# A Two-Helix Binder on GrpE: Questions at the Interface

What does a small protein meet when it lies against GrpE, the partner that helps the chaperone DnaK exchange its nucleotide? Here the target is GrpE from Bacteroidota, and the covered surface is mostly helical: a greasy strip, edged with charge and interrupted by a short polar loop.

Target, GrpE: MSKHKDQEENELIEENNNQENSVKESESTENMSDNKQELTPEEKLAQEKDKFIRLFAEFDNYKKRTTKERLDQIKYSNKDMVEALLPVLDDFDRAIKELEKDDKSADALEGIKLIYNKLFNTLKEKGVSIIEVNPGDDFNIDLHEAITQIPAPDQNLKDKIVDVVQQGYLLHDKVIRYAKVVVGK

Starting binder, a minibinder: GKEKKIEVLKRLIAMFKRMKVYFEEQAEIAKEYGDDDDLVENYLFIAELFSELYEAALEALEEVKKQ

In silico complex, binder last:
């Protein structure tokens, strides 16, 4: 069927030909104790079947690996874009909160906030999510980075998260920035 | 206060302009190296959002200056 396709497959078949075990029904050749006996037609057929099975397994493994690699490339193609945006999101959120503290300039800020929400929602659609962290949560080394420890303000916060210093983010199931937290001691 | 609002808005305007230029440049680099068309489109879309943020922040700055 696909005889016209891969020259690489043909080369792999030939390479495997050089490594096969000479076996079995050749026991009469072993009884004659000759060096490098020629294989019987039945032994050659078995050898070719083994090479085919090995080549098929190699091709199947290559196909699975290549498919996974392609899916991962698509899944994380936006990683660099998202990482460049994280400090900008931090600065923007801080700036908006500063503007809101003095006086509500609702009209002046409304357009800016709407477009900012559009940016953030676009990142969510691309697979970005926030690492949810609350005071009292257990420290999780897979999601959090402890930047310091302070005396727990409450006995219940001992060895627990006390505060979130910097928001963490996931891109799909991968942490692109750990949440930076303060842990009680 | 009015003066703090102007300061913050000026910082936002500068940041939005830098990000617009940055993402426009990333889109051009991605085109030159034959990267995925979806990635190029994402860079340009984000650059456009920063262009809109820049214009909105300029309008907000002028509004605050009139107060």
């Amino acid at each position: 069927m696909s005889k016209h396709k891969d020259q690489e497959e043909n080369e792999l078949i030939e390479e495997n030909n050089n490594q096969e075990n000479s076996v079995k029904e050749s026991e009469s050749t072993e009884n004659m104790s000759d060096n490098k006996q020629e294989l019987t037609p039945e032994e050659k057929l078995a050898q070719e079947k083994d090479k085919f099975i090995r080549l098929f397994a190699e091709f199947d493994n290559y196909k699975k690996r290549t498919t996974k690699e392609r899916l991962d490339q698509i899944k994380y193609s936006n990683k660099d874009m998202v990482e460049a945006l994280l400090p900008v999101l931090d600065d923007f959120d801080r700036a908006i909160k500063e503007l809101e503290k003095d006086d509500k300039s609702a009209d002046a800020l409304e357009g800016i906030k709407l477009i900012y929400n559009k940016l953030f929602n676009t990142l969510k659609e691309k697979g970005v999510s926030i690492i949810e962290v609350n005071p009292g949560d257990d420290f999780n080394i897979d999601l959090h980075e402890a930047i310091t420890q302070i005396p727990a303000p409450d006995q219940n916060l001992k060895d627990k998260i006390v505060d979130v210093v910097q928001q963490g983010y996931l891109l799909h199931d991968k942490v692109i920035r750990y949440a930076k937290v303060v842990v009680g001691k | 206060g009015k003066e703090k609002k102007i300061e913050v808005l000026k910082r936002l305007i500068a940041m939005f302009k830098r990000m617009k230029v940055y993402f426009e440049e990333q889109a051009e680099i991605a085109k030159e190296y034959g990267d995925d068309d979806d990635l190029v489109e994402n860079y340009l879309f984000i650059a456009e959002l920063f262009s809109e943020l820049y214009e909105a922040a300029l309008e907000a700055l002028e509004e605050v200056k009139k107060q």

On the target, Met81, Leu85, Val88, Phe92, Ala95 and Leu99 form one run of the greasy strip, and Ile112, Ile115 and Leu119 form another. Between them comes the loop with Asp102, Lys104 and Ser105. Glu98, Asp107, Lys118 and Lys126 supply charge.

The binder answers with two helices. In the first, Val8, Leu12, Met15 and Phe23 lie against the first greasy run, while Arg11 pairs with the target's Glu98. In the second, Ile46, Leu49, Phe50 and Leu53 cover much of the rest.

Every structure and every shift in binding described here is computed; none has been measured. Each mutant is compared with the incumbent, the best design so far.

## 1. Leu12→Val

What happens when a greasy side chain is trimmed but stays greasy? Leu12, in the binder's first helix, rests against the target's Phe92 and Ala95. The edit puts valine there.

This mutant is predicted to be severely harmful, and the incumbent stays as it was. The model no longer settles on a reliable placement, so there are no new contacts to read. A likely reason is size: valine is smaller and offers less greasy surface to Phe92 and Ala95.

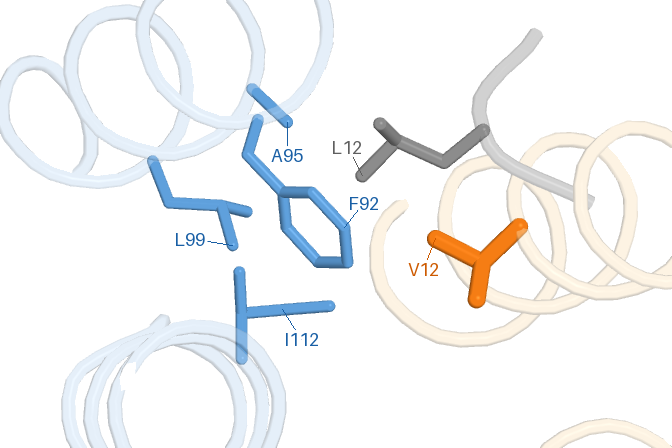
Leu12→Val close up, with the old side chain in gray, the new one in orange and the target's Phe92, Ala95, Leu99 and Ile112 in blue. Dashes in these pictures mark polar contacts in a single prediction; the text follows the consensus of the predictions, so the two can differ.

## 2. Asn42→Gln

Does one extra carbon matter when the chemical group at the tip is unchanged? Asn42, in the binder's second helix, hydrogen-bonds to the target's Asn78 and Lys126 and also lies against Met81. The edit lengthens it to glutamine.

The prediction calls this edit helpful, so Gln42 joins the incumbent. Yet Gln42 keeps only a packing contact with Lys126, and elsewhere the binder's Met15 loses its contact with Phe92. The listed contacts shrink while the predicted binding improves, so they don't explain the result.

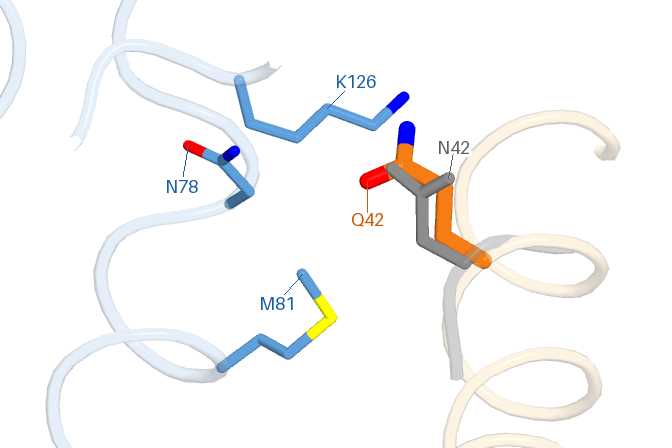
Asn42→Gln close up, with the target's Asn78, Met81 and Lys126.

## 3. Glu52→Tyr

Can a large aromatic ring stand in for an acid? Glu52, in the second helix, lies along the target's Ile115. The edit replaces it with tyrosine.

It is predicted to be severely harmful, and the incumbent is unchanged. Again the modelled complex has no dependable arrangement, which leaves the new side chain's contacts unknown. Tyrosine is bulkier than glutamate and lacks its negative charge; either difference could plausibly be to blame.

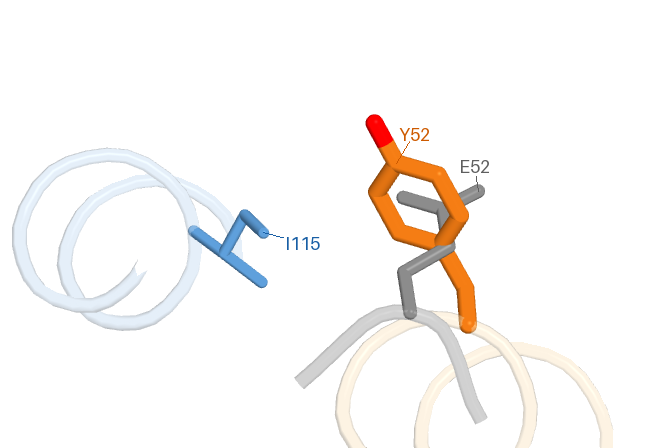
Glu52→Tyr close up, with the target's Ile115.

## 4. Phe16→Met

What if a rigid ring gives way to a flexible chain? Phe16, in the first helix, sits against the target's Phe92, ring near ring. The edit makes it methionine.

Helpful, says the prediction, and Met16 is carried forward. The new side chain makes only slight contact with Phe92 and Ile115. More changes nearby: Lys4 now forms a salt bridge with Glu98, while Lys5 forms one with Asp107 and its side chain hydrogen-bonds to the backbone of Lys104. In exchange, Lys5 and Leu9 leave Leu99, and Met15 leaves Asp91. Perhaps the flexible methionine lets the helix settle where its lysines meet those acids, though that is only an inference.

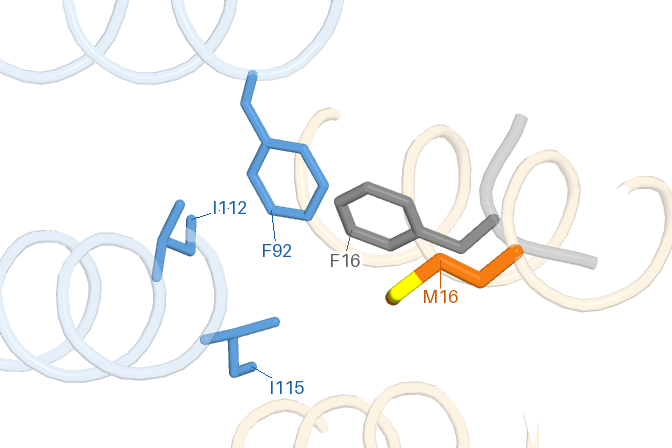
Phe16→Met close up, with the target's Phe92, Ile112 and Ile115.

## 5. Met16→Tyr

And if a ring returns to the same position, this time with a hydroxyl? Met16 has its light contacts with the target's Phe92 and Ile115. The edit puts tyrosine in its place.

This mutant is predicted to be severely harmful, so Met16 remains. Tyr16 only grazes Val88, Phe92 and Ile112. Lys5 shifts its polar contacts from Lys104 and Asp107 to Asp102 and Ser105 and regains Leu99, while Gly1 loses its backbone hydrogen bond to Asp102. Tyrosine probably suits this spot poorly because it brings a polar hydroxyl, as well as bulk, to greasy neighbours.

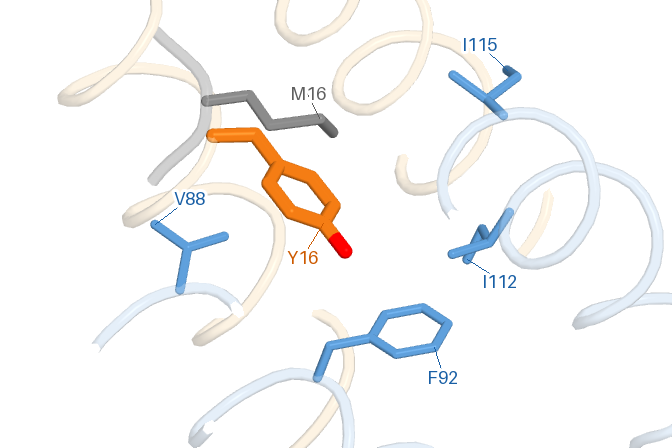
Met16→Tyr close up, with the target's Val88, Phe92, Ile112 and Ile115.

## 6. Glu52→Asp

Suppose the charge stays and only the reach changes. In the incumbent, Glu52 forms a salt bridge with the target's Lys118. The edit shortens it to aspartate.

The edit is predicted to be harmful, plainly though not drastically, and the incumbent keeps Glu52. Asp52 makes only faint contact with Lys118, and the salt bridge is gone. The side chain is likely too short to hold the lysine well.

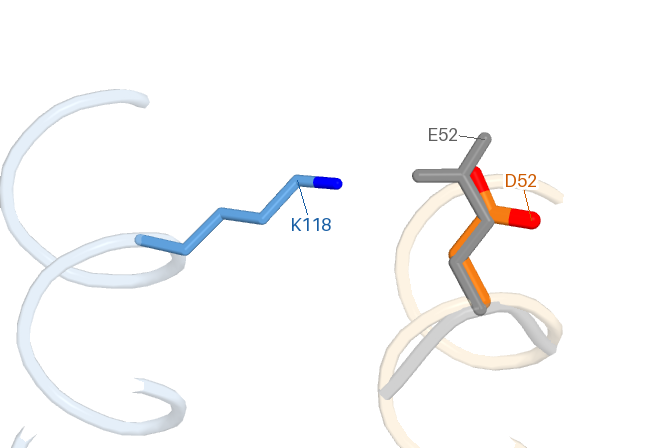
Glu52→Asp close up, with the target's Lys118.

## 7. Ala56→Glu

Would a second acid near Lys118 add anything? Ala56, one turn along the helix from Glu52, touches the target's Ile115. The edit gives it a long, negatively charged side chain.

Predicted to be harmless, with binding about the same, the edit is not carried forward. Glu56 keeps Ile115 and adds a salt bridge with Lys118. That lysine already has Glu52 as a partner, so the extra pairing may be largely redundant.

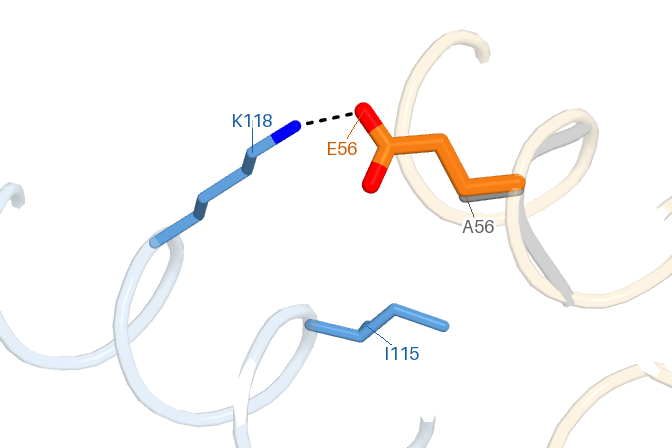
Ala56→Glu close up, with the target's Ile115 and Lys118.

## 8. Lys5→Arg

Are two positively charged side chains interchangeable beside the loop? Lys5, near the start of the first helix, lies against the target's Ser105 and Ala108, forms a salt bridge with Asp107 and hydrogen-bonds through its side chain to the backbone of Lys104. The edit is to arginine.

Binding is predicted to stay about the same: a harmless edit, but not one that displaces the incumbent. Arg5 keeps its contacts with Ser105 and Ala108, while the salt bridge and hydrogen bond are no longer seen. Arginine is still long and charged, which may be enough here.

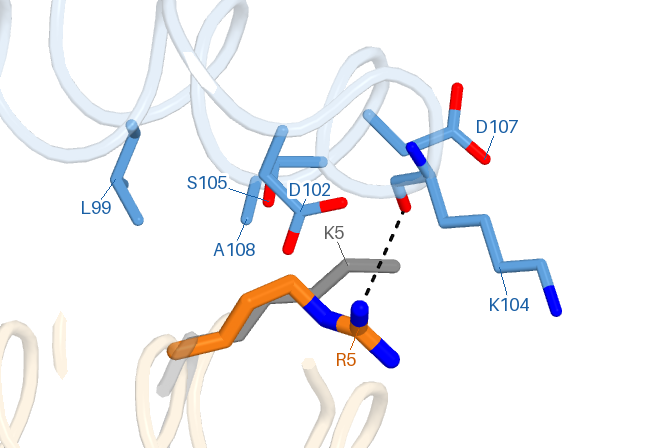
Lys5→Arg close up, with the target's Leu99, Asp102, Lys104, Ser105, Asp107 and Ala108.

## 9. Ile46→Ala

How much does one greasy side chain in the second helix contribute? Ile46 lies against the target's Met81 and Leu85. The edit cuts it back to alanine.

The mutant is predicted to be harmful, and Ile46 stays. Ala46 has just a light contact with Met81, and Leu49 and Phe50 both lose Leu119. Gln42 does pick up a hydrogen bond to Ser77 and contact with Asn78, but this doesn't rescue the prediction. The simplest inference is that alanine is too small to cover the greasy surface.

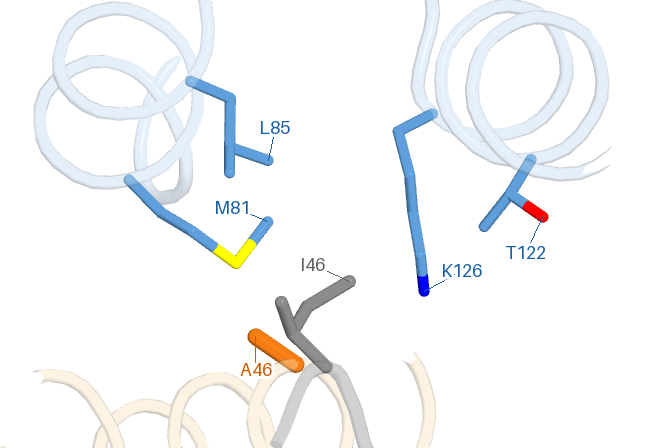
Ile46→Ala close up, with the target's Met81, Leu85, Thr122 and Lys126.

## 10. Leu53→Tyr

Can a ring with a hydroxyl replace a purely greasy chain on this side? Leu53, in the second helix, covers the target's Ile115 and Lys118. The edit makes it tyrosine.

It is predicted to be harmless, neither gaining nor losing appreciably, so the incumbent keeps Leu53. Tyr53 holds both contacts, adds Leu119 and hydrogen-bonds through its side chain to that residue's backbone. Farther off, Lys4 loses its salt bridge with Glu98 and Gly1 its backbone hydrogen bond to Asp102, while Lys5 trades Lys104 for Leu99, Asp102 and Ser105. Local gains and distant losses may roughly cancel.

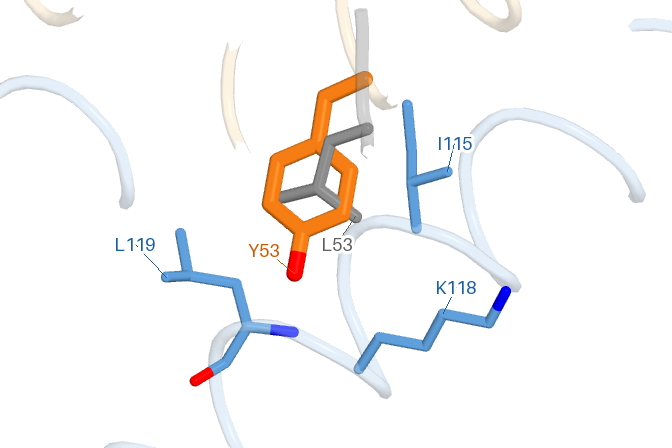
Leu53→Tyr close up, with the target's Ile115, Lys118 and Leu119.

## 11. Tyr22→Ile

What does an aromatic side chain do beside a small alanine? Tyr22, in the first helix, lies against the target's Ala84. The edit swaps its ring for isoleucine's branched chain.

The edit is predicted to be severely harmful; Tyr22 stays. Ile22 holds no lasting contact with the target. Being smaller and having no ring, it probably can't cover the surface that tyrosine did.

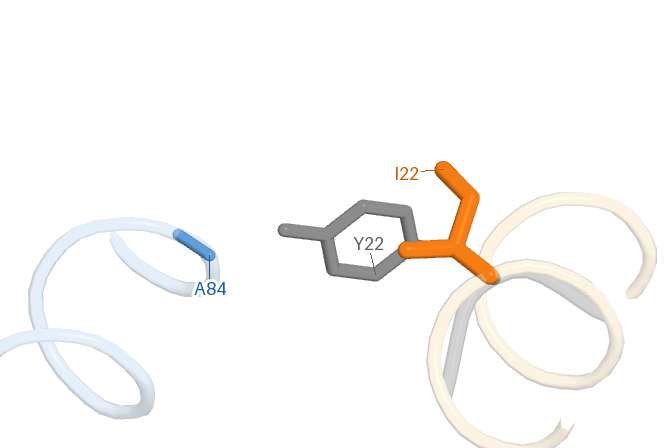
Tyr22→Ile close up, with the target's Ala84.

## 12. Leu12→Gln

Return to position 12: what if length is roughly kept but greasiness is not? In the incumbent, Leu12 touches the target's Phe92, Ala95 and Ile112. The edit is to glutamine.

Once more the prediction at this position is severely harmful, and leucine remains. Gln12 keeps Ala95 but loses Phe92 and Ile112, while Lys4 gains contact with Asp102. A polar side chain is likely a poor match for this greasy pocket, just as valine seems too small for it.

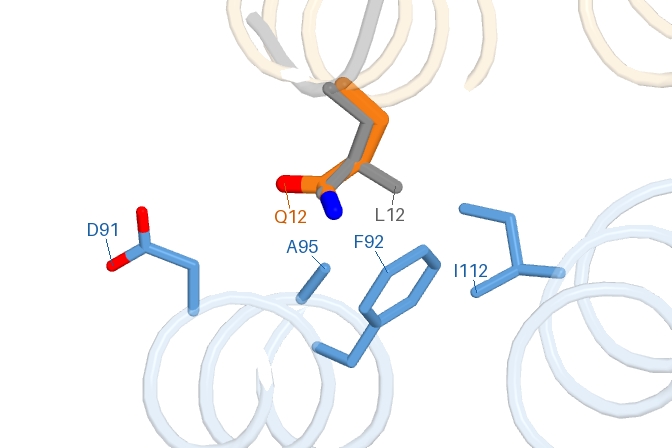
Leu12→Gln close up, with the target's Asp91, Phe92, Ala95 and Ile112.

## 13. Arg11→Met

Next door, what is a single charge worth? Arg11 forms a salt bridge with the target's Glu98. The edit puts in methionine, which is long but uncharged.

This is predicted to be severely harmful, so Arg11 stays. No trustworthy placement emerges, and the new contacts can't be read. Methionine can't pair with Glu98's negative charge, which is the likeliest reason.

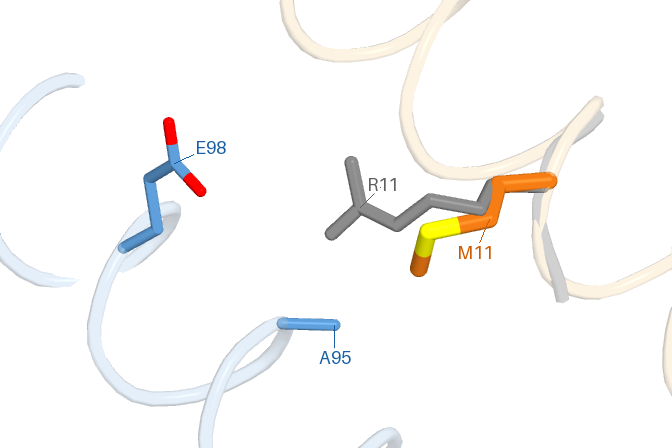
Arg11→Met close up, with the target's Ala95 and Glu98.

## 14. Lys5→Met

Does position 5 need its charge, or only its length? Lys5 still touches the target's Ser105 and Ala108, pairs with Asp107 and bonds to the backbone of Lys104. The edit is to methionine.

The mutant is predicted to be severely harmful, and the incumbent holds. Met5 keeps Ser105 and Ala108 but has no polar link. Elsewhere, Phe50 loses Leu119 and Gln67 loses its hydrogen bond to Asp107. Unlike lysine or arginine, methionine brings no charge to this polar edge, a plausible cause.

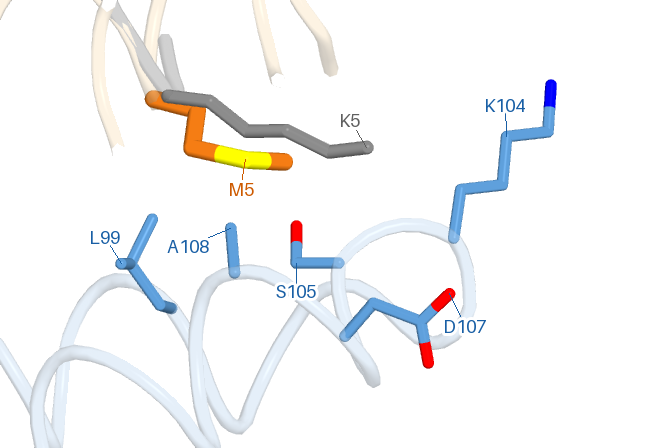
Lys5→Met close up, with the target's Leu99, Lys104, Ser105, Asp107 and Ala108.

## 15. Lys5→Glu with Ala57→Gly

What if the charge at position 5 is reversed, while a small residue in the second helix becomes smaller still? Lys5 has the contacts just described; Ala57 only brushes the target's Ile115. The two edits are made together.

The pair is predicted to be helpful, and both edits enter the incumbent. Glu5 keeps Ser105 and Ala108 and hydrogen-bonds through its side chain to the backbone of Ala108. Gly57 still brushes Ile115. Leu9 and Val64 gain Ala108, while Ile46 loses Leu85 and Leu49 loses Leu119. The new hydrogen bond may help, but neither edit is seen alone, so the credit can't be divided.

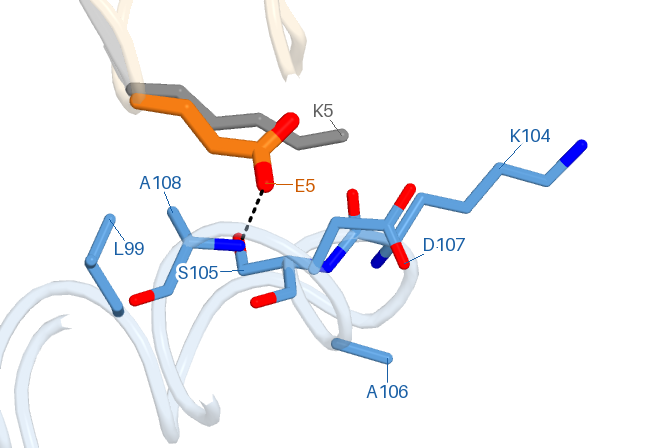
Lys5→Glu close up, with the target's Leu99, Lys104, Ser105, Ala106, Asp107 and Ala108.

## The design that stands at the end

The last incumbent is the overall best. It carries Lys5→Glu, Phe16→Met, Asn42→Gln and Ala57→Gly, and together these are predicted to be strongly helpful relative to the start.

Final binder: GKEKEIEVLKRLIAMMKRMKVYFEEQAEIAKEYGDDDDLVEQYLFIAELFSELYEAGLEALEEVKKQ

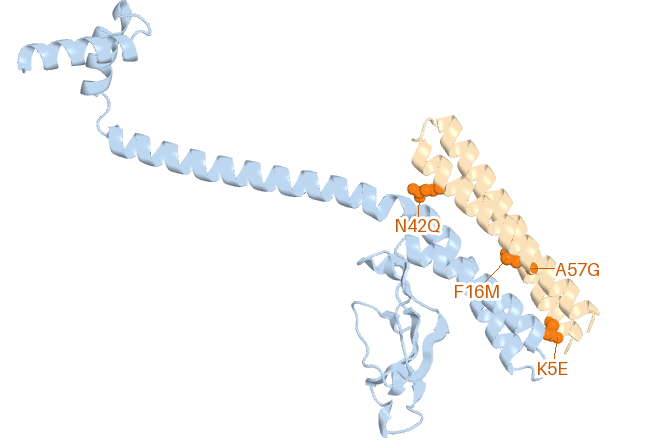
The whole final complex, with the target in pale blue, the binder in pale orange and the side chains that differ from the start as orange spheres.

## What does this target want from a binder?

The predictions favor a greasy core of the right size. Position 12 is the clearest case: leucine is preferred to both the smaller valine and the polar glutamine. Position 46 favors isoleucine over alanine, and position 22 favors tyrosine over isoleucine. At position 16, flexible methionine is preferred to phenylalanine, and tyrosine is best avoided. Position 53 is more tolerant, accepting leucine or tyrosine about equally. Val8, Met15, Phe23, Leu49 and Phe50 also cover greasy surface in the final model, but no edit tests them.

Around that core, charge should meet its opposite at a suitable length. Arg11 faces Glu98, and losing its charge is predicted to be costly. Glu52 faces Lys118, where aspartate seems too short and tyrosine fares worse still. A further acid at position 56 adds nothing clear.

Beside the loop, position 5 favors a charged side chain over greasy methionine. Lysine and arginine appear equivalent; glutamate does better, but only alongside Gly57, so its own share remains open. Glutamine is favored over asparagine at position 42, for reasons the contacts don't reveal.